Client: A phenylalanine on one of the target's helices stands out, with several binder side chains gathered around it. The target is an Immunity protein 63 domain-containing protein from Glycomyces, and the binder is a 66-residue minibinder.

Target sequence: MDDYFGPVVDAPPPGREVLAAWICTDIGRKFRVLLDALAMTDDVRAGGEPFEQWDSEGWDVTFRPDGVTIRAAHGNRQGATYSVEDVRTALEDFWQFMVETPERANAPRNYRPDLPEWQEGLLQWEDTWQIRHPYRGRLGIPTQGPA

Starting binder: PPKFIDEDMSEEETEEYIFMYQMAKHALKLLGLTREELEEGLSEYFELDDEDIKDFADEVFEEAEQ

In silico complex, binder last:
């Protein structure tokens, strides 16, 4: 065997605390950031590269077709690598949780305050990147609109 | 409702704690975290003290078992 198994071949599979902490603290209530993660996951699931690099002060996240590596910038030196499928499932489940979570009544919104937060996030994302989001037509997201 | 809500907290702080509580419950329910994983995550990433971590985890795991 010419190939090297990697530096941690006999390590146990990582627990999900790193994945949960990243989603909860780096994404949290921000639908635009959740849409970034969904799109990057979709890009690498198809075997490509993410449309953009994950940009965060608190977390180093690398999306690749062979897995998503997540490491906190402080405190947790070892991070974890999860399969793309595990990350996709977690992000899609979190999307459903977020859409079903009551919106904050007092949070100011300037872009499209007439729309639900997730729809506003979607339009801002597409306006920012000038890309149609790959999840249009999925997870209950309409293929068109809103105007 | 979380037992950590402090009478001196602003409405924004209260809403943030409630959201964190719901996210921890979501993470336990959907991501399969053990109590140890939840407590470690709260300590490392949320900067809560040991008493708050224990109370938070007690409430989450007691609700999950009920």
């Amino acid at each position: 065997m010419d190939d090297y198994f990697g530096p941690v071949v006999d390590a146990p599979p990582p627990g999900r605390e790193v994945l949960a902490a990243w989603i909860c603290t780096d994404i949290g209530r921000k639908f635009r950031v959740l849409l970034d993660a969904l799109a990057m996951t979709d890009d690498v699931r198809a075997g490509g590269e993410p449309f953009e690099q994950w940009d965060s002060e608190g977390w180093d996240v690398t999306f690749r077709p062979d897995g998503v590596t997540i490491r906190a910038a402080h405190g947790n030196r070892q991070g974890a690598t999860y399969s793309v499928e595990d990350v996709r499932t977690a992000l899609e489940d979190f999307w459903q949780f977020m859409v079903e979570t009551p919106e904050r009544a007092n949070a100011p919104r300037n872009y499209r305050p007439d729309l639900p937060e997730w729809q506003e996030g979607l339009l801002q994302w597409e306006d920012t990147w000038q890309i149609r989001h790959p999840y249009r037509g999925r997870l209950g997201i309409p293929t068109q609109g809103p105007a | 409702p979380p037992k950590f809500i402090d009478e001196d907290m602003s409405e924004e702080e209260t809403e943030e704690y409630i959201f964190m509580y719901q996210m921890a419950k979501h993470a336990l329910k959907l991501l399969g975290l053990t109590r140890e994983e939840l407590e470690e995550g709260l300590s490392e990433y949320f900067e809560l003290d040991d008493e708050d971590i224990k109370d938070f985890a007690d409430e989450v795991f007691e609700e999950a078992e009920q």

Consultant: That residue is the target's Phe97. Every structure and binding effect we discuss is computed, not measured. Each candidate makes changes to the binder and is compared with the baseline, the best design so far.

Client: Binder Glu37, in helix 2, rests against the similarly charged target Glu17. Would Glu37Gln be preferred over the baseline?

Consultant: No, the baseline is predicted to bind better. Removing a like charge sounds helpful, but the candidate has no reliable pose, so contacts cannot explain the result.

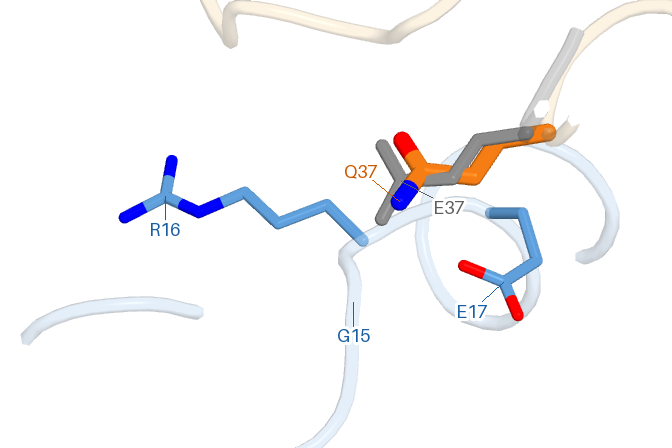
Glu37Gln is laid onto the baseline pose, with the old side chain gray, the new one orange, and target Arg16 and Glu17 blue. These views use one predicted model apiece and draw its polar contacts as dashes; a bond that most other predictions lack is treated as absent in the text.

Client: Met23, in binder helix 1, sits against target Cys24, Phe94 and Phe97. Any binding penalty from Met23Gln?

Consultant: Yes, a predicted penalty, and the binder's placement becomes uncertain. A polar amide probably suits this greasy patch less well than methionine.

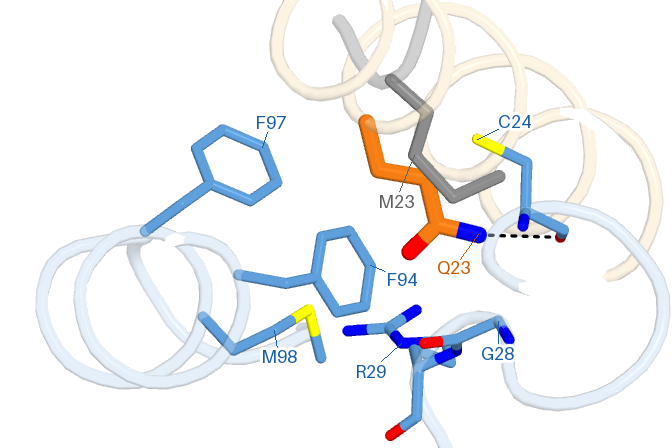
Met23Gln is shown with target Cys24, Phe94 and Phe97.

Client: In binder helix 1, Glu12 has no steady partner, Glu15 forms a salt bridge with target Arg104, and Gln22 touches target Phe97. Could Glu12Leu + Glu15Tyr + Gln22His give a tighter hold?

Consultant: No, the modelled hold is looser, with no dependable pose. Losing the salt bridge may contribute, though no single change is isolated.

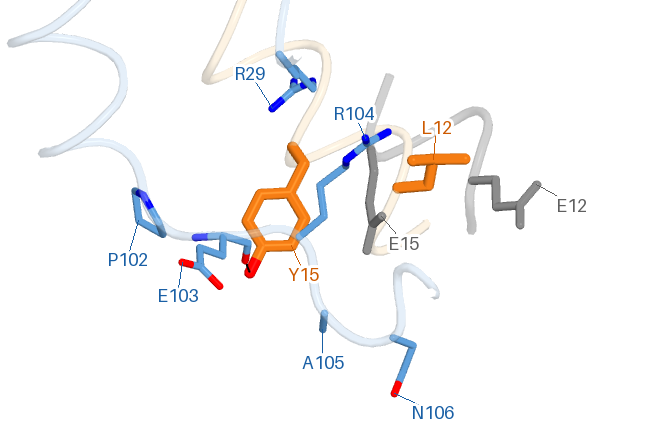
Glu15Tyr and Glu12Leu appear with target Arg29, Arg104 and Asn106.

Client: If the binder carried Met23Gln + Glu37Gln, altering its contacts with both the target's phenylalanines and its Glu17, would binding get stronger?

Consultant: No, it is expected to weaken, as with each change alone. No clear pose emerges, and neither change appears to rescue the other.

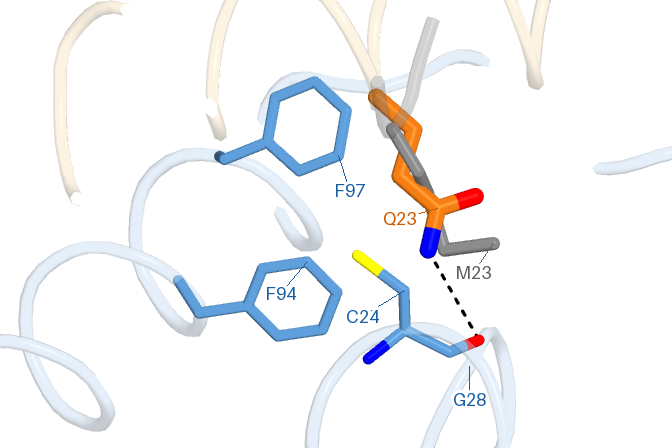
Met23Gln is drawn with target Cys24, Gly28, Phe94 and Phe97.

Client: The binder's loop residue Leu33 touches target Arg16, Glu17 and Ala20. Its Glu44, in helix 2, has no steady contact, and its loop residue Phe46 meets target Thr25. Would Leu33Met + Glu44Ile + Phe46Leu be preferred?

Consultant: No, the prediction favors the baseline and leaves this candidate's position unresolved. Both loop residues stay hydrophobic, so their shape may matter.

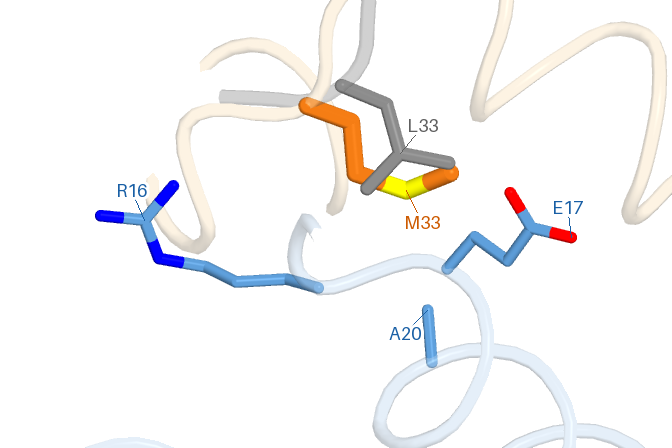
Leu33Met is shown with target Arg16, Glu17 and Ala20.

Client: His26, in binder helix 1, lies against target Asp93, Phe94 and Phe97. Any penalty from His26Ile + Phe46Leu, which also alters the contact with target Thr25?

Consultant: Yes, a computed penalty, without a trustworthy pose. Both changes replace flat rings with branched side chains, which may fit these surfaces less well.

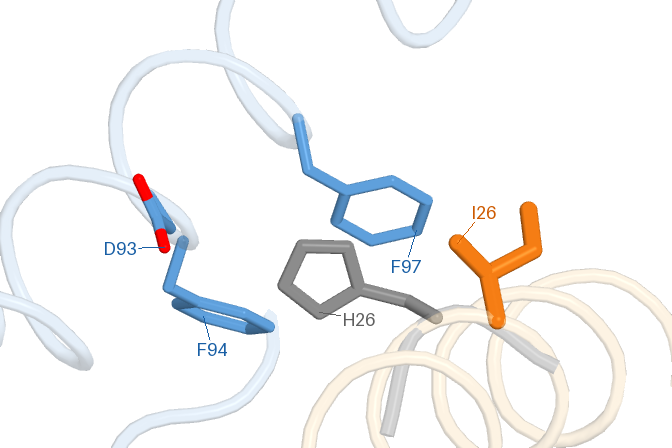
His26Ile is overlaid on the baseline pose beside target Asp93, Phe94 and Phe97.

Client: Leu31, in binder helix 1, covers target Ala20 and Ala90. Could Leu31Gln tighten the hold?

Consultant: No, a looser hold is predicted, and the arrangement is uncertain. Alanine side chains offer an amide no hydrogen bonds, which probably favors leucine.

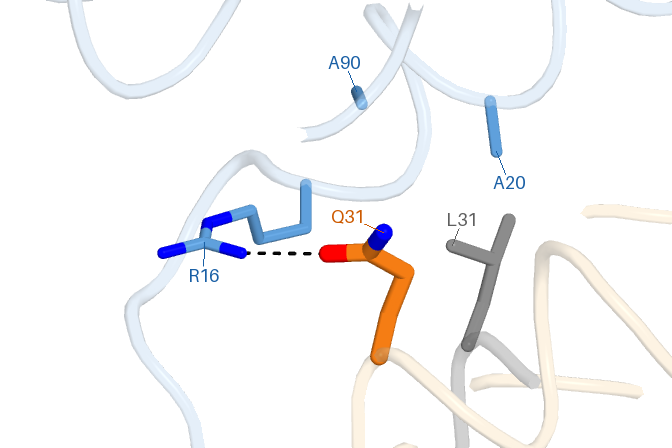
Leu31Gln appears with target Arg16, Ala20 and Ala90.

Client: On the same helix as that leucine, binder Glu16 has no steady partner and binder Ala27 grazes target Ala20. Would Glu16Pro + Ala27Glu + Leu31His strengthen binding?

Consultant: No, modelled binding weakens, with no settled pose. Proline could disrupt the helix, or the polar replacements could be costly to bury.

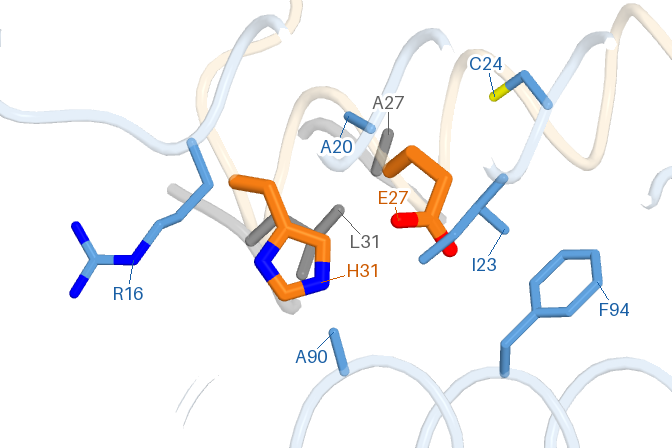
Leu31His and Ala27Glu are drawn with target Ala20, Cys24 and Ala90.

Client: Tyr45, in binder helix 2, leans on target Ala21, Trp59 and Ala72. Would Tyr45Asp be preferred for engaging the target?

Consultant: No, the baseline is expected to bind better. The candidate cannot be placed reliably, but a short, charged aspartate seems a poor substitute for a ring covering nonpolar surface.

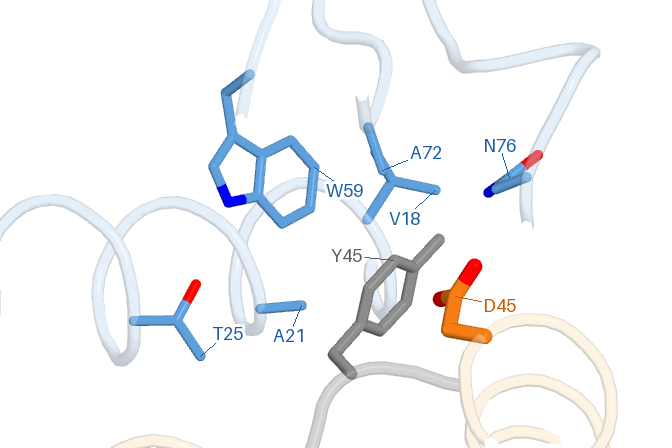
Tyr45Asp is superimposed on the baseline pose near target Ala21, Trp59 and Ala72.

Client: Phe19, in binder helix 1, nestles against target Gly28, Arg29 and Met98. Any penalty from Phe19Leu?

Consultant: Yes, a penalty is predicted, and the pose is doubtful. Leucine is still hydrophobic, so the ring's reach or flat face probably matters.

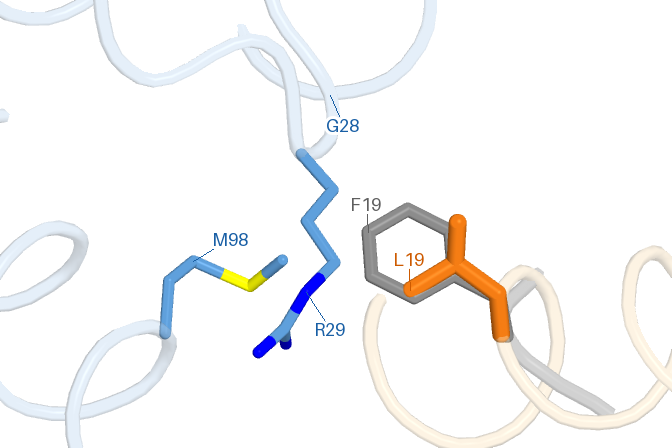
Phe19Leu is shown with target Gly28, Arg29 and Met98.

Client: Binder His26 touches target Asp93 and both phenylalanines. In binder helix 2, Glu40 sits near the like charge of target Glu17, and Gly41 has no steady contact. Could His26Trp + Glu40Arg + Gly41Phe give a tighter hold?

Consultant: Yes, the computed hold is tighter, and this becomes the baseline. Binder Trp26 contacts target Ile23, Cys24, Phe94 and Phe97 and hydrogen-bonds to target Asp93. Binder Arg40 forms a salt bridge with target Glu17, while binder Phe41 covers target Ala20 and Ala21.

Elsewhere, binder Glu15 gains a hydrogen bond to the backbone of target Ala105, though binder Met23 and Leu33 lose touch with target Phe94 and Ala20, respectively. Fuller packing and charge pairing may both help, but their shares cannot be separated.

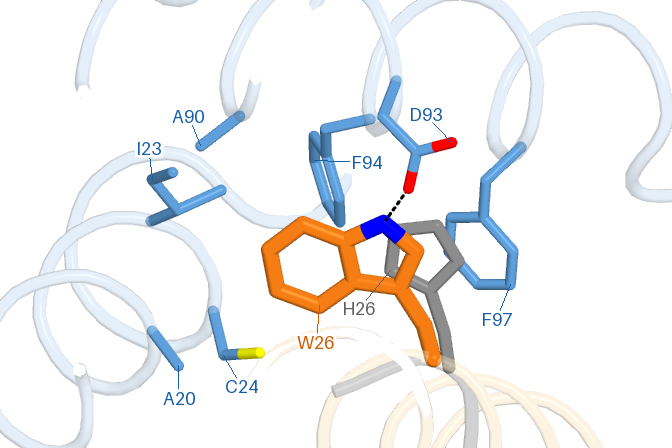
His26Trp appears with target Ile23, Cys24, Asp93, Phe94 and Phe97.

Client: Binder Glu12 still lacks a steady partner. If the binder carried Glu12Gln, would binding get stronger?

Consultant: No, predicted binding stays about the same, so the baseline stands. The glutamine only brushes target Asn106, probably too lightly to matter.

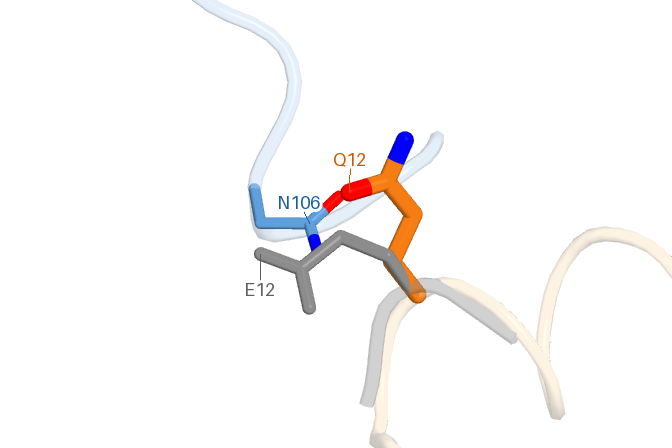
Glu12Gln is drawn beside target Asn106.

Client: Binder Leu33 now has no steady target contact. Would Leu33Phe be preferred over the baseline?

Consultant: Yes, it is predicted to bind far better, and it carries forward. Binder Phe33 and Phe41 both settle against target Glu17, and binder Met23 regains target Phe94. The larger ring may fill a gap and seat the neighboring helices better.

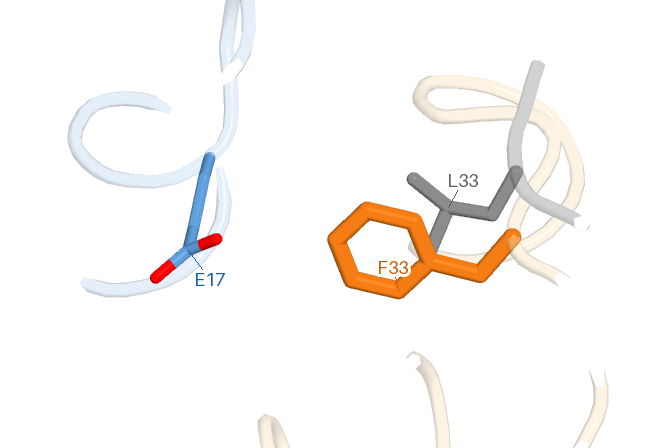
Leu33Phe is shown beside target Glu17.

Client: In binder helix 1, Glu12 now skims target Asn106, Ala27 lightly touches target Ala20 and Cys24, and Leu30 rests on target Arg16 and Ala20. Any penalty from Glu12Arg + Ala27Leu + Leu30Ile?

Consultant: Yes, a large predicted penalty. Binder Arg12 still only skims target Asn106, Leu27 presses on target Ala20, and Ile30 meets target Asp93. Binder Phe33 and Phe41 gain contacts, but binder Phe19 loses target Gly28 and Thr101, and binder Glu11 loses its hydrogen bond to target Asn106. Extra bulk at position 27 may shift the helix, although any of the changes could be responsible.

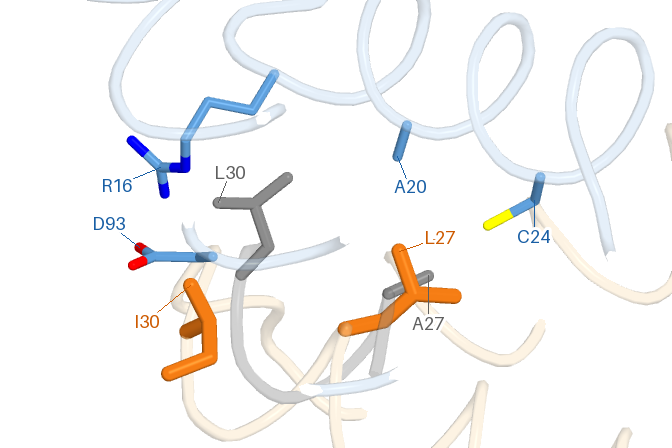
Leu30Ile and Ala27Leu appear with target Arg16, Ala20, Cys24 and Asp93.

Client: Binder Gln22 lies against target Phe97, while binder Leu28, also in helix 1, has no steady contact. Would Gln22Glu + Leu28Ala strengthen binding?

Consultant: Yes, modelled binding gets stronger, and both changes join the baseline. Binder Glu22 keeps the same partner and Ala28 still has none. Binder Glu11 loses its bond to target Asn106, and binder Leu30 leaves target Ala20. These contacts do not explain the gain.

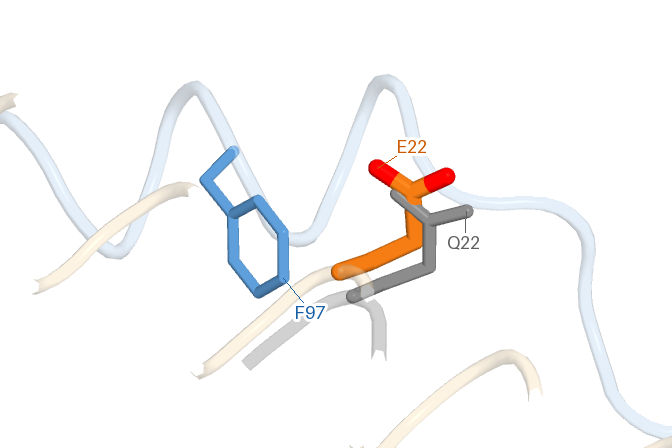
Gln22Glu is drawn beside target Phe97.

Client: Binder Phe19 now touches target Gly28, Arg29, Phe97, Met98 and Thr101. Binder Trp26 spans the patch from target Ala20 to Phe97 and bonds to target Asp93. Would Phe19Gln + Trp26Leu be preferred?

Consultant: No, the baseline is predicted to bind far better, and the candidate has no convincing pose. Removing both rings and the indole's hydrogen bond probably strips out much of the interface core.

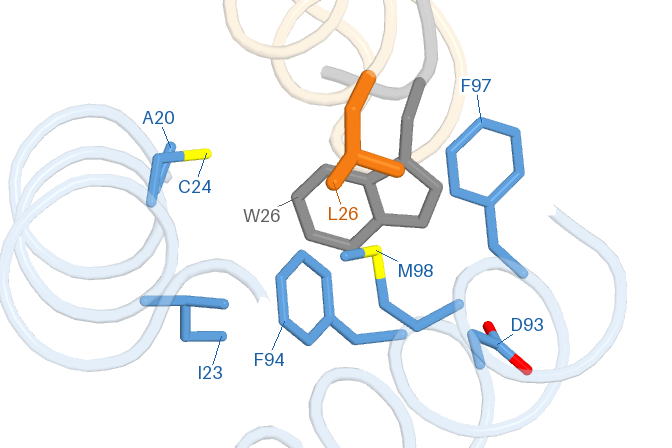
Trp26Leu is shown with target Ile23, Cys24, Asp93, Phe94 and Phe97.

Client: Binder Met23 contacts target Cys24, Phe94 and Phe97. Binder Leu30 just reaches target Ala90, and the binder's loop residue Glu47 has no steady partner. Any penalty from Met23Gln + Leu30Asn + Glu47Gly?

Consultant: Yes, a computed penalty. Binder Gln23 hydrogen-bonds to the backbone of target Cys24 but loses target Phe94. Binder Asn30 grazes target Arg16 and Asp93, and binder Gly47 stays unengaged. The new bond probably fails to repay the lost hydrophobic packing, consistent with Met23Gln alone, though the other changes may contribute.

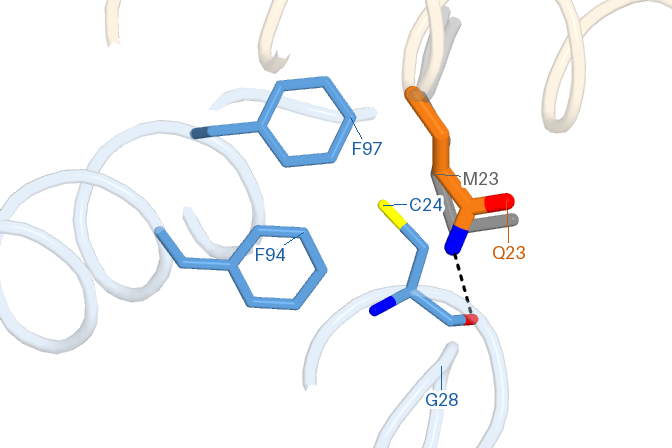
Met23Gln appears with target Cys24, Gly28, Phe94 and Phe97.

Client: Which design comes out best overall?

Consultant: The one carrying Gln22Glu + His26Trp + Leu28Ala + Leu33Phe + Glu40Arg + Gly41Phe. It is predicted to bind far better than the start, with a confidently modelled interface.

Its sequence: PPKFIDEDMSEEETEEYIFMYEMAKWAAKLLGFTREELERFLSEYFELDDEDIKDFADEVFEEAEQ

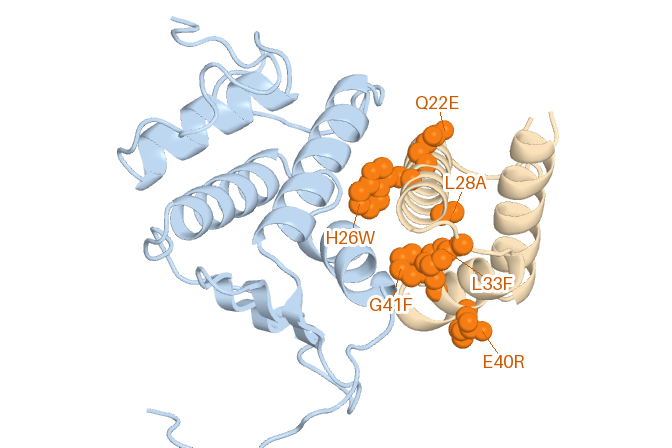
The final complex shows the target in pale blue and the binder in pale orange, with side chains that differ from the start as orange spheres.

Client: So what does this target want from a binder?

Consultant: The predictions favor a broad hydrophobic face rich in rings. On binder helix 1, that means phenylalanine at 19, methionine at 23 and tryptophan at 26 around target Phe97, with the tryptophan also bonding to target Asp93. Binder Leu31 covers target Ala20, and binder Glu15 supplies hydrogen bonds to the target's loops. Further along, binder Phe41, Tyr45 and Phe46 cover the target helix from Glu17 to Thr25, with the tyrosine also reaching target Trp59.

Phenylalanine at binder position 33 gives the clearest predicted gain from a single change, although neither it nor binder Arg40 keeps a steady contact in the final model. The predictions disfavor polar replacements at binder positions 23 and 31, smaller side chains in place of the rings at 19 and 45, and glutamine at 37. Extra bulk at 27 and loss of the rings at 26 and 46 also look risky, though that evidence comes only from combined changes.